Researcher: How can a small helical binder grip a surface where exposed hydrocarbon sits among histidines and charges of both signs? The target is a bacterial DUF2249 domain-containing protein.

Target sequence: MSEPTSLPVTDTSSGCGCGHDHDVPELDARTIPHAIRHGAVIGALGQVRPGAAMILVAPHNPLPLIAQIHDLEGEKVRHSYVQSGPDAWKILFERLR

Starting minibinder, 63 residues: EEFFADDEFEDMVEALLYALQRSPPSANRVINWFRQQGVSDRTIRRIYRAAMRLYRRLRRRAQ

Modelled complex:
Amino acid sequence: MSEPTSLPVTDTSSGCGCGHDHDVPELDARTIPHAIRHGAVIGALGQVRPGAAMILVAPHNPLPLIAQIHDLEGEKVRHSYVQSGPDAWKILFERLR
Amino acid sequence: EEFFADDEFEDMVEALLYALQRSPPSANRVINWFRQQGVSDRTIRRIYRAAMRLYRRLRRRAQ
């Protein structure tokens, strides 16, 4: 099996409209100034309803932010790593209740 | 010893500072999380010292 390249996308050249509904919103903290970064992320997480989720994108493993979130939310929110570098770290936060 | 970019260190200090302002148990949870994730005791002490310096400054101004 020669898979140096994946199968081509078979859609028309312009791509489709919003046919995909799989999207967990992503917040890219890499461009948020340090002074407001943690507040912005925590505020965004506050918009996530029970049963929903968001993805945080960071340049490094965001240990301090994860600590703050769990200190504030406890067991209402859980996290898991979707991508662990090298260029971006993506952490899924799920609001359980 | 572990290597951290400058903004990572500042973020760790800020996270601990925020927790100190909430309560001693909050501060302990942050420290334990860092330790669990492999942050060395030496680095934790550096983080703690920096956070406490800022925390004491904030308390003086709140009086």

Modeller: It has to cover the nonpolar patch while giving nearby polar groups either partners or access to water. Every structure and binding outcome here comes from computation, not experiment. Each step alters the reference, meaning the best binder so far.

Researcher: Binder Asp11 hydrogen-bonds to target His34, pairs with Arg37 and touches Pro64, while binder Ser26 hydrogen-bonds to target Asp71. What does Asp11Leu + Ser26Asn do?

Modeller: It is predicted to weaken binding greatly. No reliable bound arrangement emerges. Losing the aspartate's polar bonds may matter, but the two replacements cannot be separated.

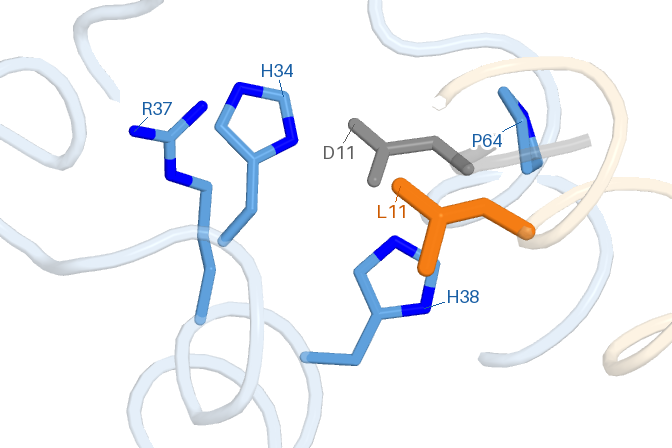
Asp11Leu, with the old side chain gray, the new one orange, and target His34, Arg37, His38 and Pro64 blue. Throughout, dashed lines are the polar contacts of just the one model drawn; the text follows the consensus of the predictions, so the two can differ.

Researcher: Binder Trp33, on the second helix, lies against target Leu63, Ile66, Ala67 and His79, and hydrogen-bonds to the Leu63 backbone. What about Trp33Tyr?

Modeller: That comes out ahead in the prediction and becomes the reference. Tyrosine gives up Leu63, keeps the other neighbours and hydrogen-bonds to His79. Its ring probably preserves nonpolar cover while its hydroxyl suits the histidine.

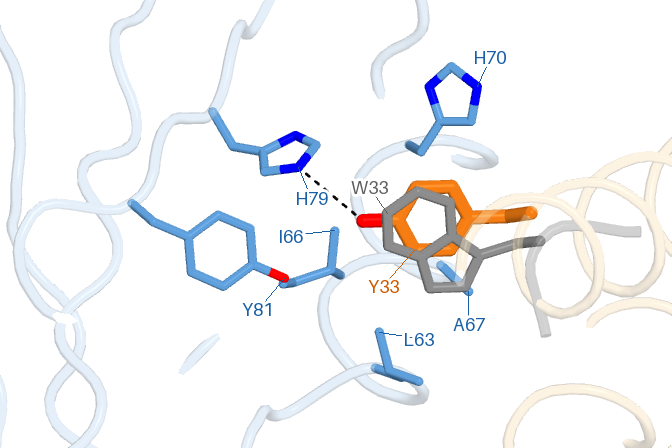
Trp33Tyr beside target Leu63, Ile66, Ala67 and His79.

Researcher: On the binder's first helix, Ala15 rests against target Pro64 and Gln68. How does Ala15Leu fare?

Modeller: The modelled interaction gets much weaker. Leucine touches only Pro64, and contacts shift elsewhere: binder Asp11 gains a hydrogen bond to target His38, while binder Ser26 and Arg22 lose target Asp71 and Leu72, respectively. The extra bulk may displace the helices.

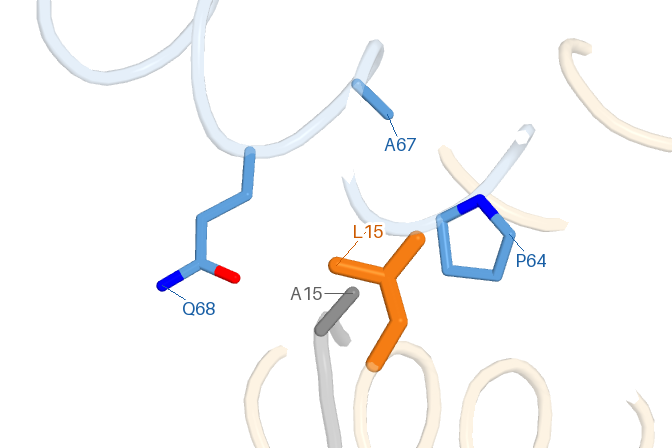
Ala15Leu near target Pro64, Ala67 and Gln68.

Researcher: Target Asp71 takes a hydrogen bond from binder Ser26 and a salt bridge from binder Arg29. What happens with Ser26Gly + Arg29Lys?

Modeller: The pair is predicted to diminish binding. Glycine only grazes Asp71 and lysine finds no lasting partner, although binder Tyr33 picks up target Leu63. Reduced bonding to the carboxylate is the likely cost.

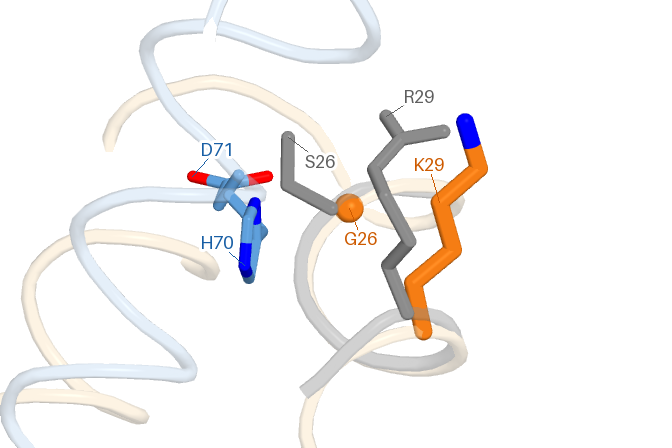
Ser26Gly + Arg29Lys beside target His70 and Asp71.

Researcher: Arg22, on the binder's first helix, also forms a salt bridge with target Asp71 and leans on Leu72. And Arg22Asn?

Modeller: It comes out far behind in the prediction. Asparagine makes no persistent target contact, presumably because it is short and uncharged.

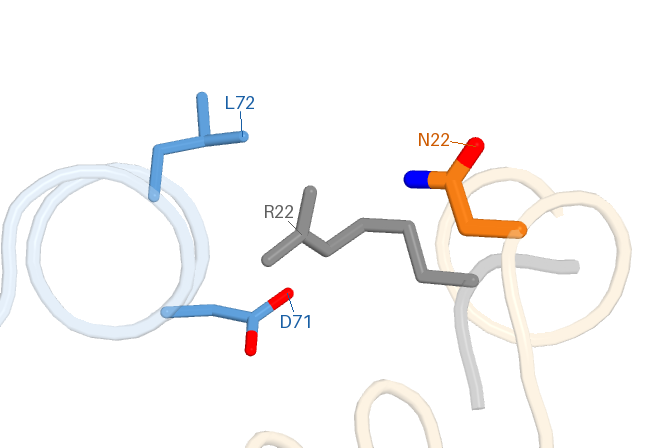
Arg22Asn with target Asp71 and Leu72.

Researcher: Binder Glu8 touches target His60, and binder Ala15 meets target Pro64 and Gln68. What follows from Glu8Pro + Ala15Leu?

Modeller: Predicted binding weakens sharply, and the binder has no dependable placement. Proline may disturb the first helix, though Ala15Leu is already very costly alone.

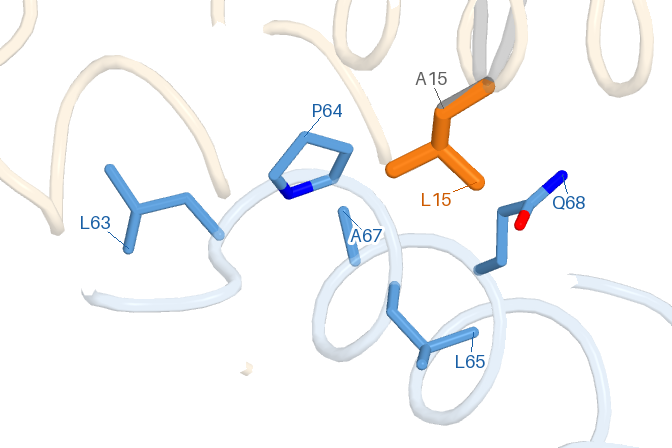
Ala15Leu, with the variant laid onto the earlier design's pose, near target Pro64, Ala67 and Gln68.

Researcher: Ala15Gln + Arg29Ile changes that same alanine and the binder arginine that pairs with target Asp71 from the second helix. What is the result?

Modeller: A much weaker modelled interaction, with no trustworthy complex to inspect. Crowding near target Pro64, removal of the salt bridge, or both could be responsible.

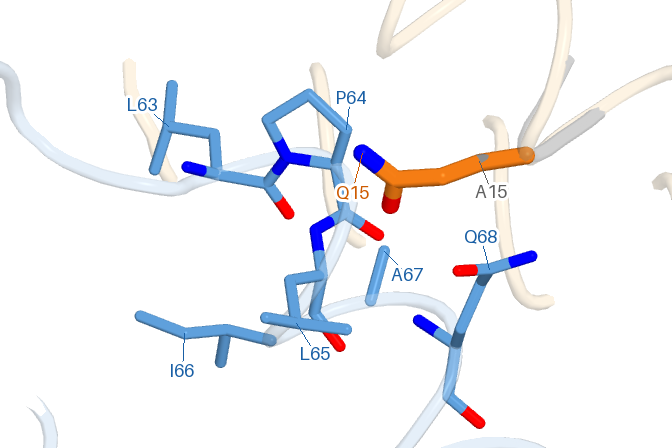
Ala15Gln, superimposed on the earlier design's pose, beside target Leu63 through Gln68.

Researcher: In the reference, binder Met12 covers target Leu63 and Pro64. What does Met12Thr do?

Modeller: It is predicted to weaken binding. Threonine reaches only Pro64, so a shorter, more polar side chain seems to cover this nonpolar patch less well.

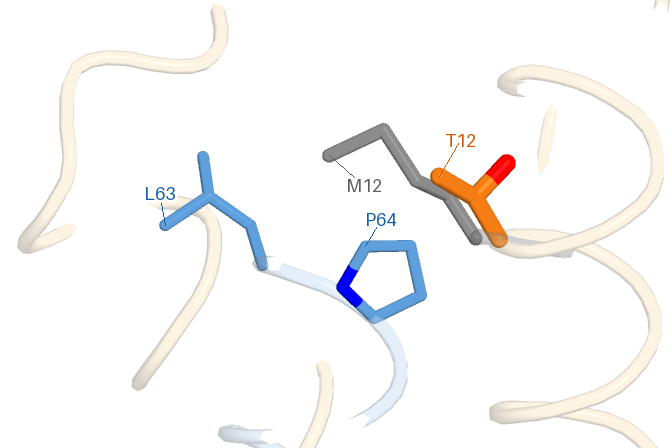
Met12Thr against target Leu63 and Pro64.

Researcher: How about Arg22Lys, at the binder position that meets target Asp71 and Leu72?

Modeller: Lysine comes out behind in the prediction. It retains the salt bridge but loses Leu72. The setback is smaller than with asparagine, suggesting that both charge and arginine's broader reach contribute.

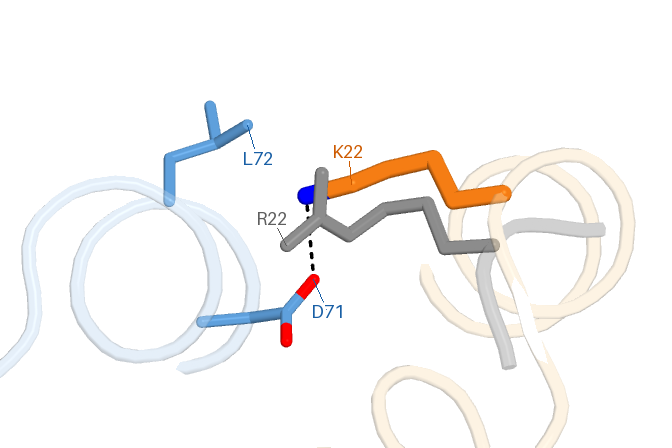
Arg22Lys near target Asp71 and Leu72.

Researcher: Arg22Met + Tyr33Leu replaces that arginine along with the binder tyrosine touching target Ile66, Ala67 and His79. How does it compare?

Modeller: It is predicted to diminish binding greatly, and how the chains meet is uncertain. Methionine cannot form the salt bridge, nor leucine the tyrosine's hydrogen bond, so either loss may contribute.

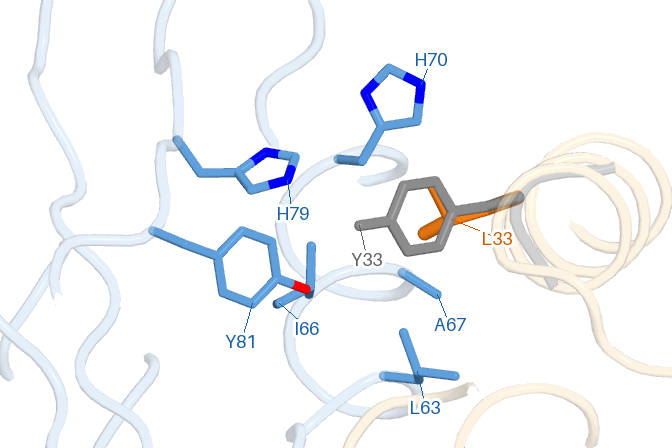
Tyr33Leu, overlaid on the earlier design's pose, among target Ile66, Ala67, His70 and His79.

Researcher: Binder Asp7 just brushes target His34, while binder Asp11 now hydrogen-bonds to that histidine and rests on it and target Pro64. What about Asp7Glu + Asp11Leu?

Modeller: The modelled interaction gets far weaker. The new glutamate contacts target His34, and the leucine meets target His38 and Pro64, but the hydrogen bond is gone. Nonpolar contact may be a poor substitute for aspartate here.

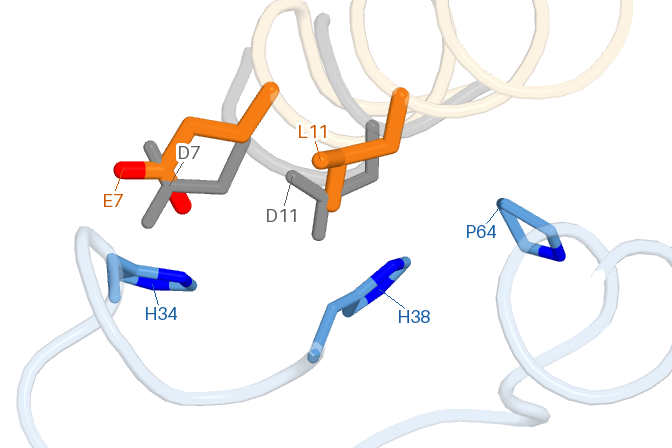
Asp7Glu + Asp11Leu beside target His34, His38 and Pro64.

Researcher: On the binder's second helix, Val30 skims target Ala67 and Asp71, and binder Phe34 covers target Pro64 and Ala67. What does Val30Leu + Phe34Val give?

Modeller: That design falls far behind in the prediction, without a credible docked structure. Removing the ring could leave a hollow, and the larger leucine could crowd its neighbours, but no contacts are available to confirm either idea.

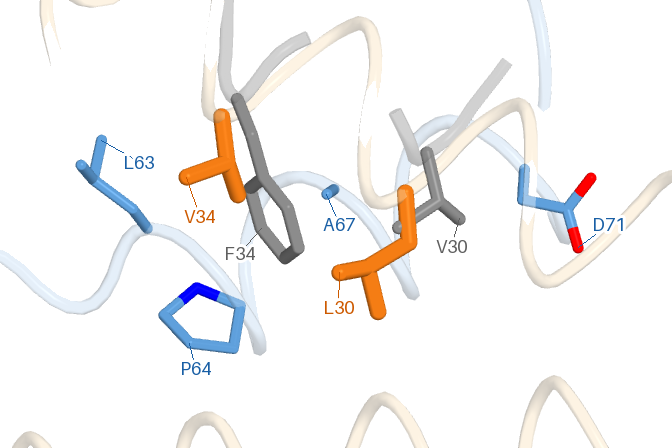
Val30Leu + Phe34Val with target Leu63, Pro64, Ala67 and Asp71.

Researcher: Binder Ala5 sits in a loop with no regular target partner, and binder Asp7 hardly reaches target His34. What happens with Ala5Ser + Asp7Glu?

Modeller: Together they are predicted to boost binding, and both join Tyr33 in the reference. Binder Glu7 rests on target His34 and forms a salt bridge with Arg37. Binder Ser5 still lacks a partner, and binder Met12 loses target Leu63. Glutamate's extra reach is a plausible explanation, though neither replacement is tested alone. This also points to Asp11Leu as the likely liability in the earlier pairing with Asp7Glu.

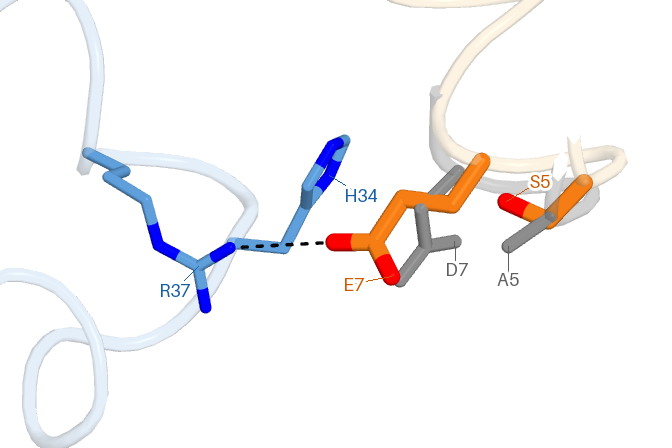
Ala5Ser + Asp7Glu with target His34 and Arg37.

Researcher: Binder Tyr33 contacts target Ile66 and Ala67 and bonds to His79, while binder Phe34 lies over target Pro64 and Ala67. And Tyr33Ala + Phe34Ile?

Modeller: Binding is predicted to weaken severely, and no convincing binding mode appears. Losing both rings probably strips away much of the nonpolar cover, along with the hydrogen bond.

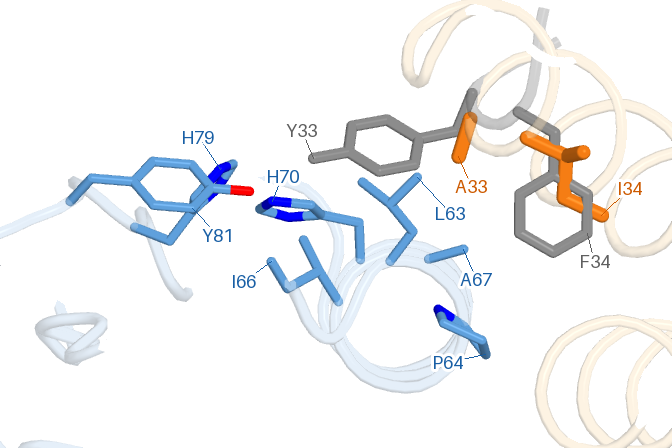
Tyr33Ala + Phe34Ile, placed on the earlier design's pose, near target Pro64, Ile66, Ala67 and His79.

Researcher: Glu8Tyr + Arg22Ile changes the binder glutamate against target His60 and the arginine against target Asp71 and Leu72. Where does it land?

Modeller: Far behind the reference in the prediction. The tyrosine hydrogen-bonds to the backbone of target Asn61 and touches Pro64, but isoleucine scarcely reaches Asp71 or Leu72. New contacts also appear elsewhere, yet they apparently cannot offset the missing salt bridge.

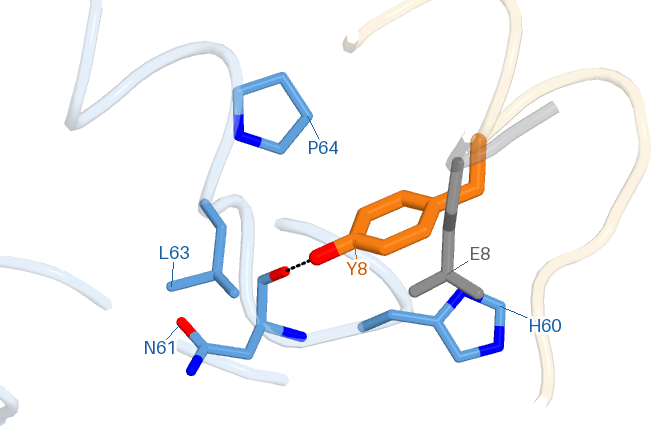
Glu8Tyr beside target His60, Asn61, Leu63 and Pro64.

Researcher: Binder Asp11 now bonds to target His34 and also touches His38 and Pro64, while binder Arg29 pairs with target Asp71. What does Asp11His + Arg29Lys do?

Modeller: The modelled interaction becomes much weaker. Histidine keeps the His34 hydrogen bond, but lysine touches Asp71 without a salt bridge. Binder Glu7 loses target His34 and Arg37, although binder Glu14 gains a bond to target His34. The lost charge pairs may explain the drop, with neither replacement isolated.

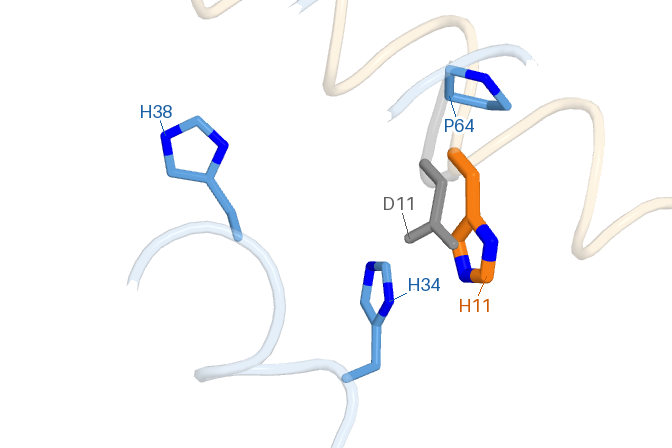
Asp11His among target His34, His38 and Pro64.

Researcher: Which design is best overall?

Modeller: The one carrying Ala5Ser + Asp7Glu + Trp33Tyr. It comes out far ahead of the start in the prediction, with a confidently modelled interface.

Final sequence: EEFFSDEEFEDMVEALLYALQRSPPSANRVINYFRQQGVSDRTIRRIYRAAMRLYRRLRRRAQ

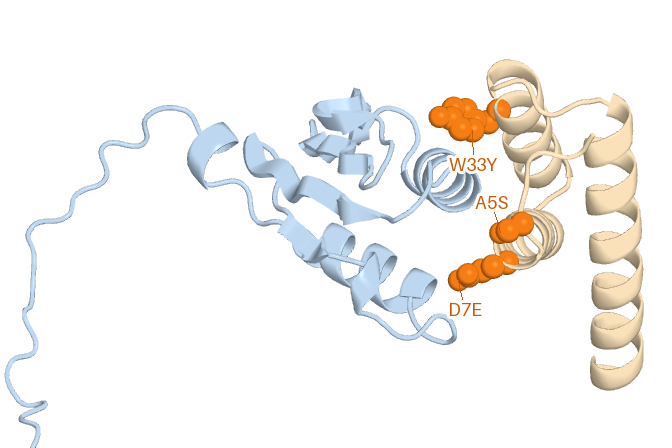
The final complex, with the target pale blue, the binder pale orange and side chains that differ from the start as orange spheres.

Researcher: What does this target want from a binder?

Modeller: The predictions favor a nonpolar centre flanked by complementary charges. Binder Met12, Ala15, Val30, Tyr33, Phe34 and Gln37 cover target Leu63, Pro64, Ile66 and Ala67. They favor a long nonpolar side chain at binder position 12, a small one at 15, and a ring at 33 that can hydrogen-bond to target His79. The ring at 34 probably helps too, though it changes only in paired replacements.

On one flank, they favor acidic binder Glu7 and Asp11 near target His34 and Arg37, again on evidence from pairs. On the other, binder Arg22, Ser26 and Arg29 surround target Asp71, with Arg22 also reaching target Leu72. They argue against enlarging binder Ala15, shortening or neutralizing Arg22, swapping the central rings for aliphatic side chains, and trading the flanking polar bonds for nonpolar contact.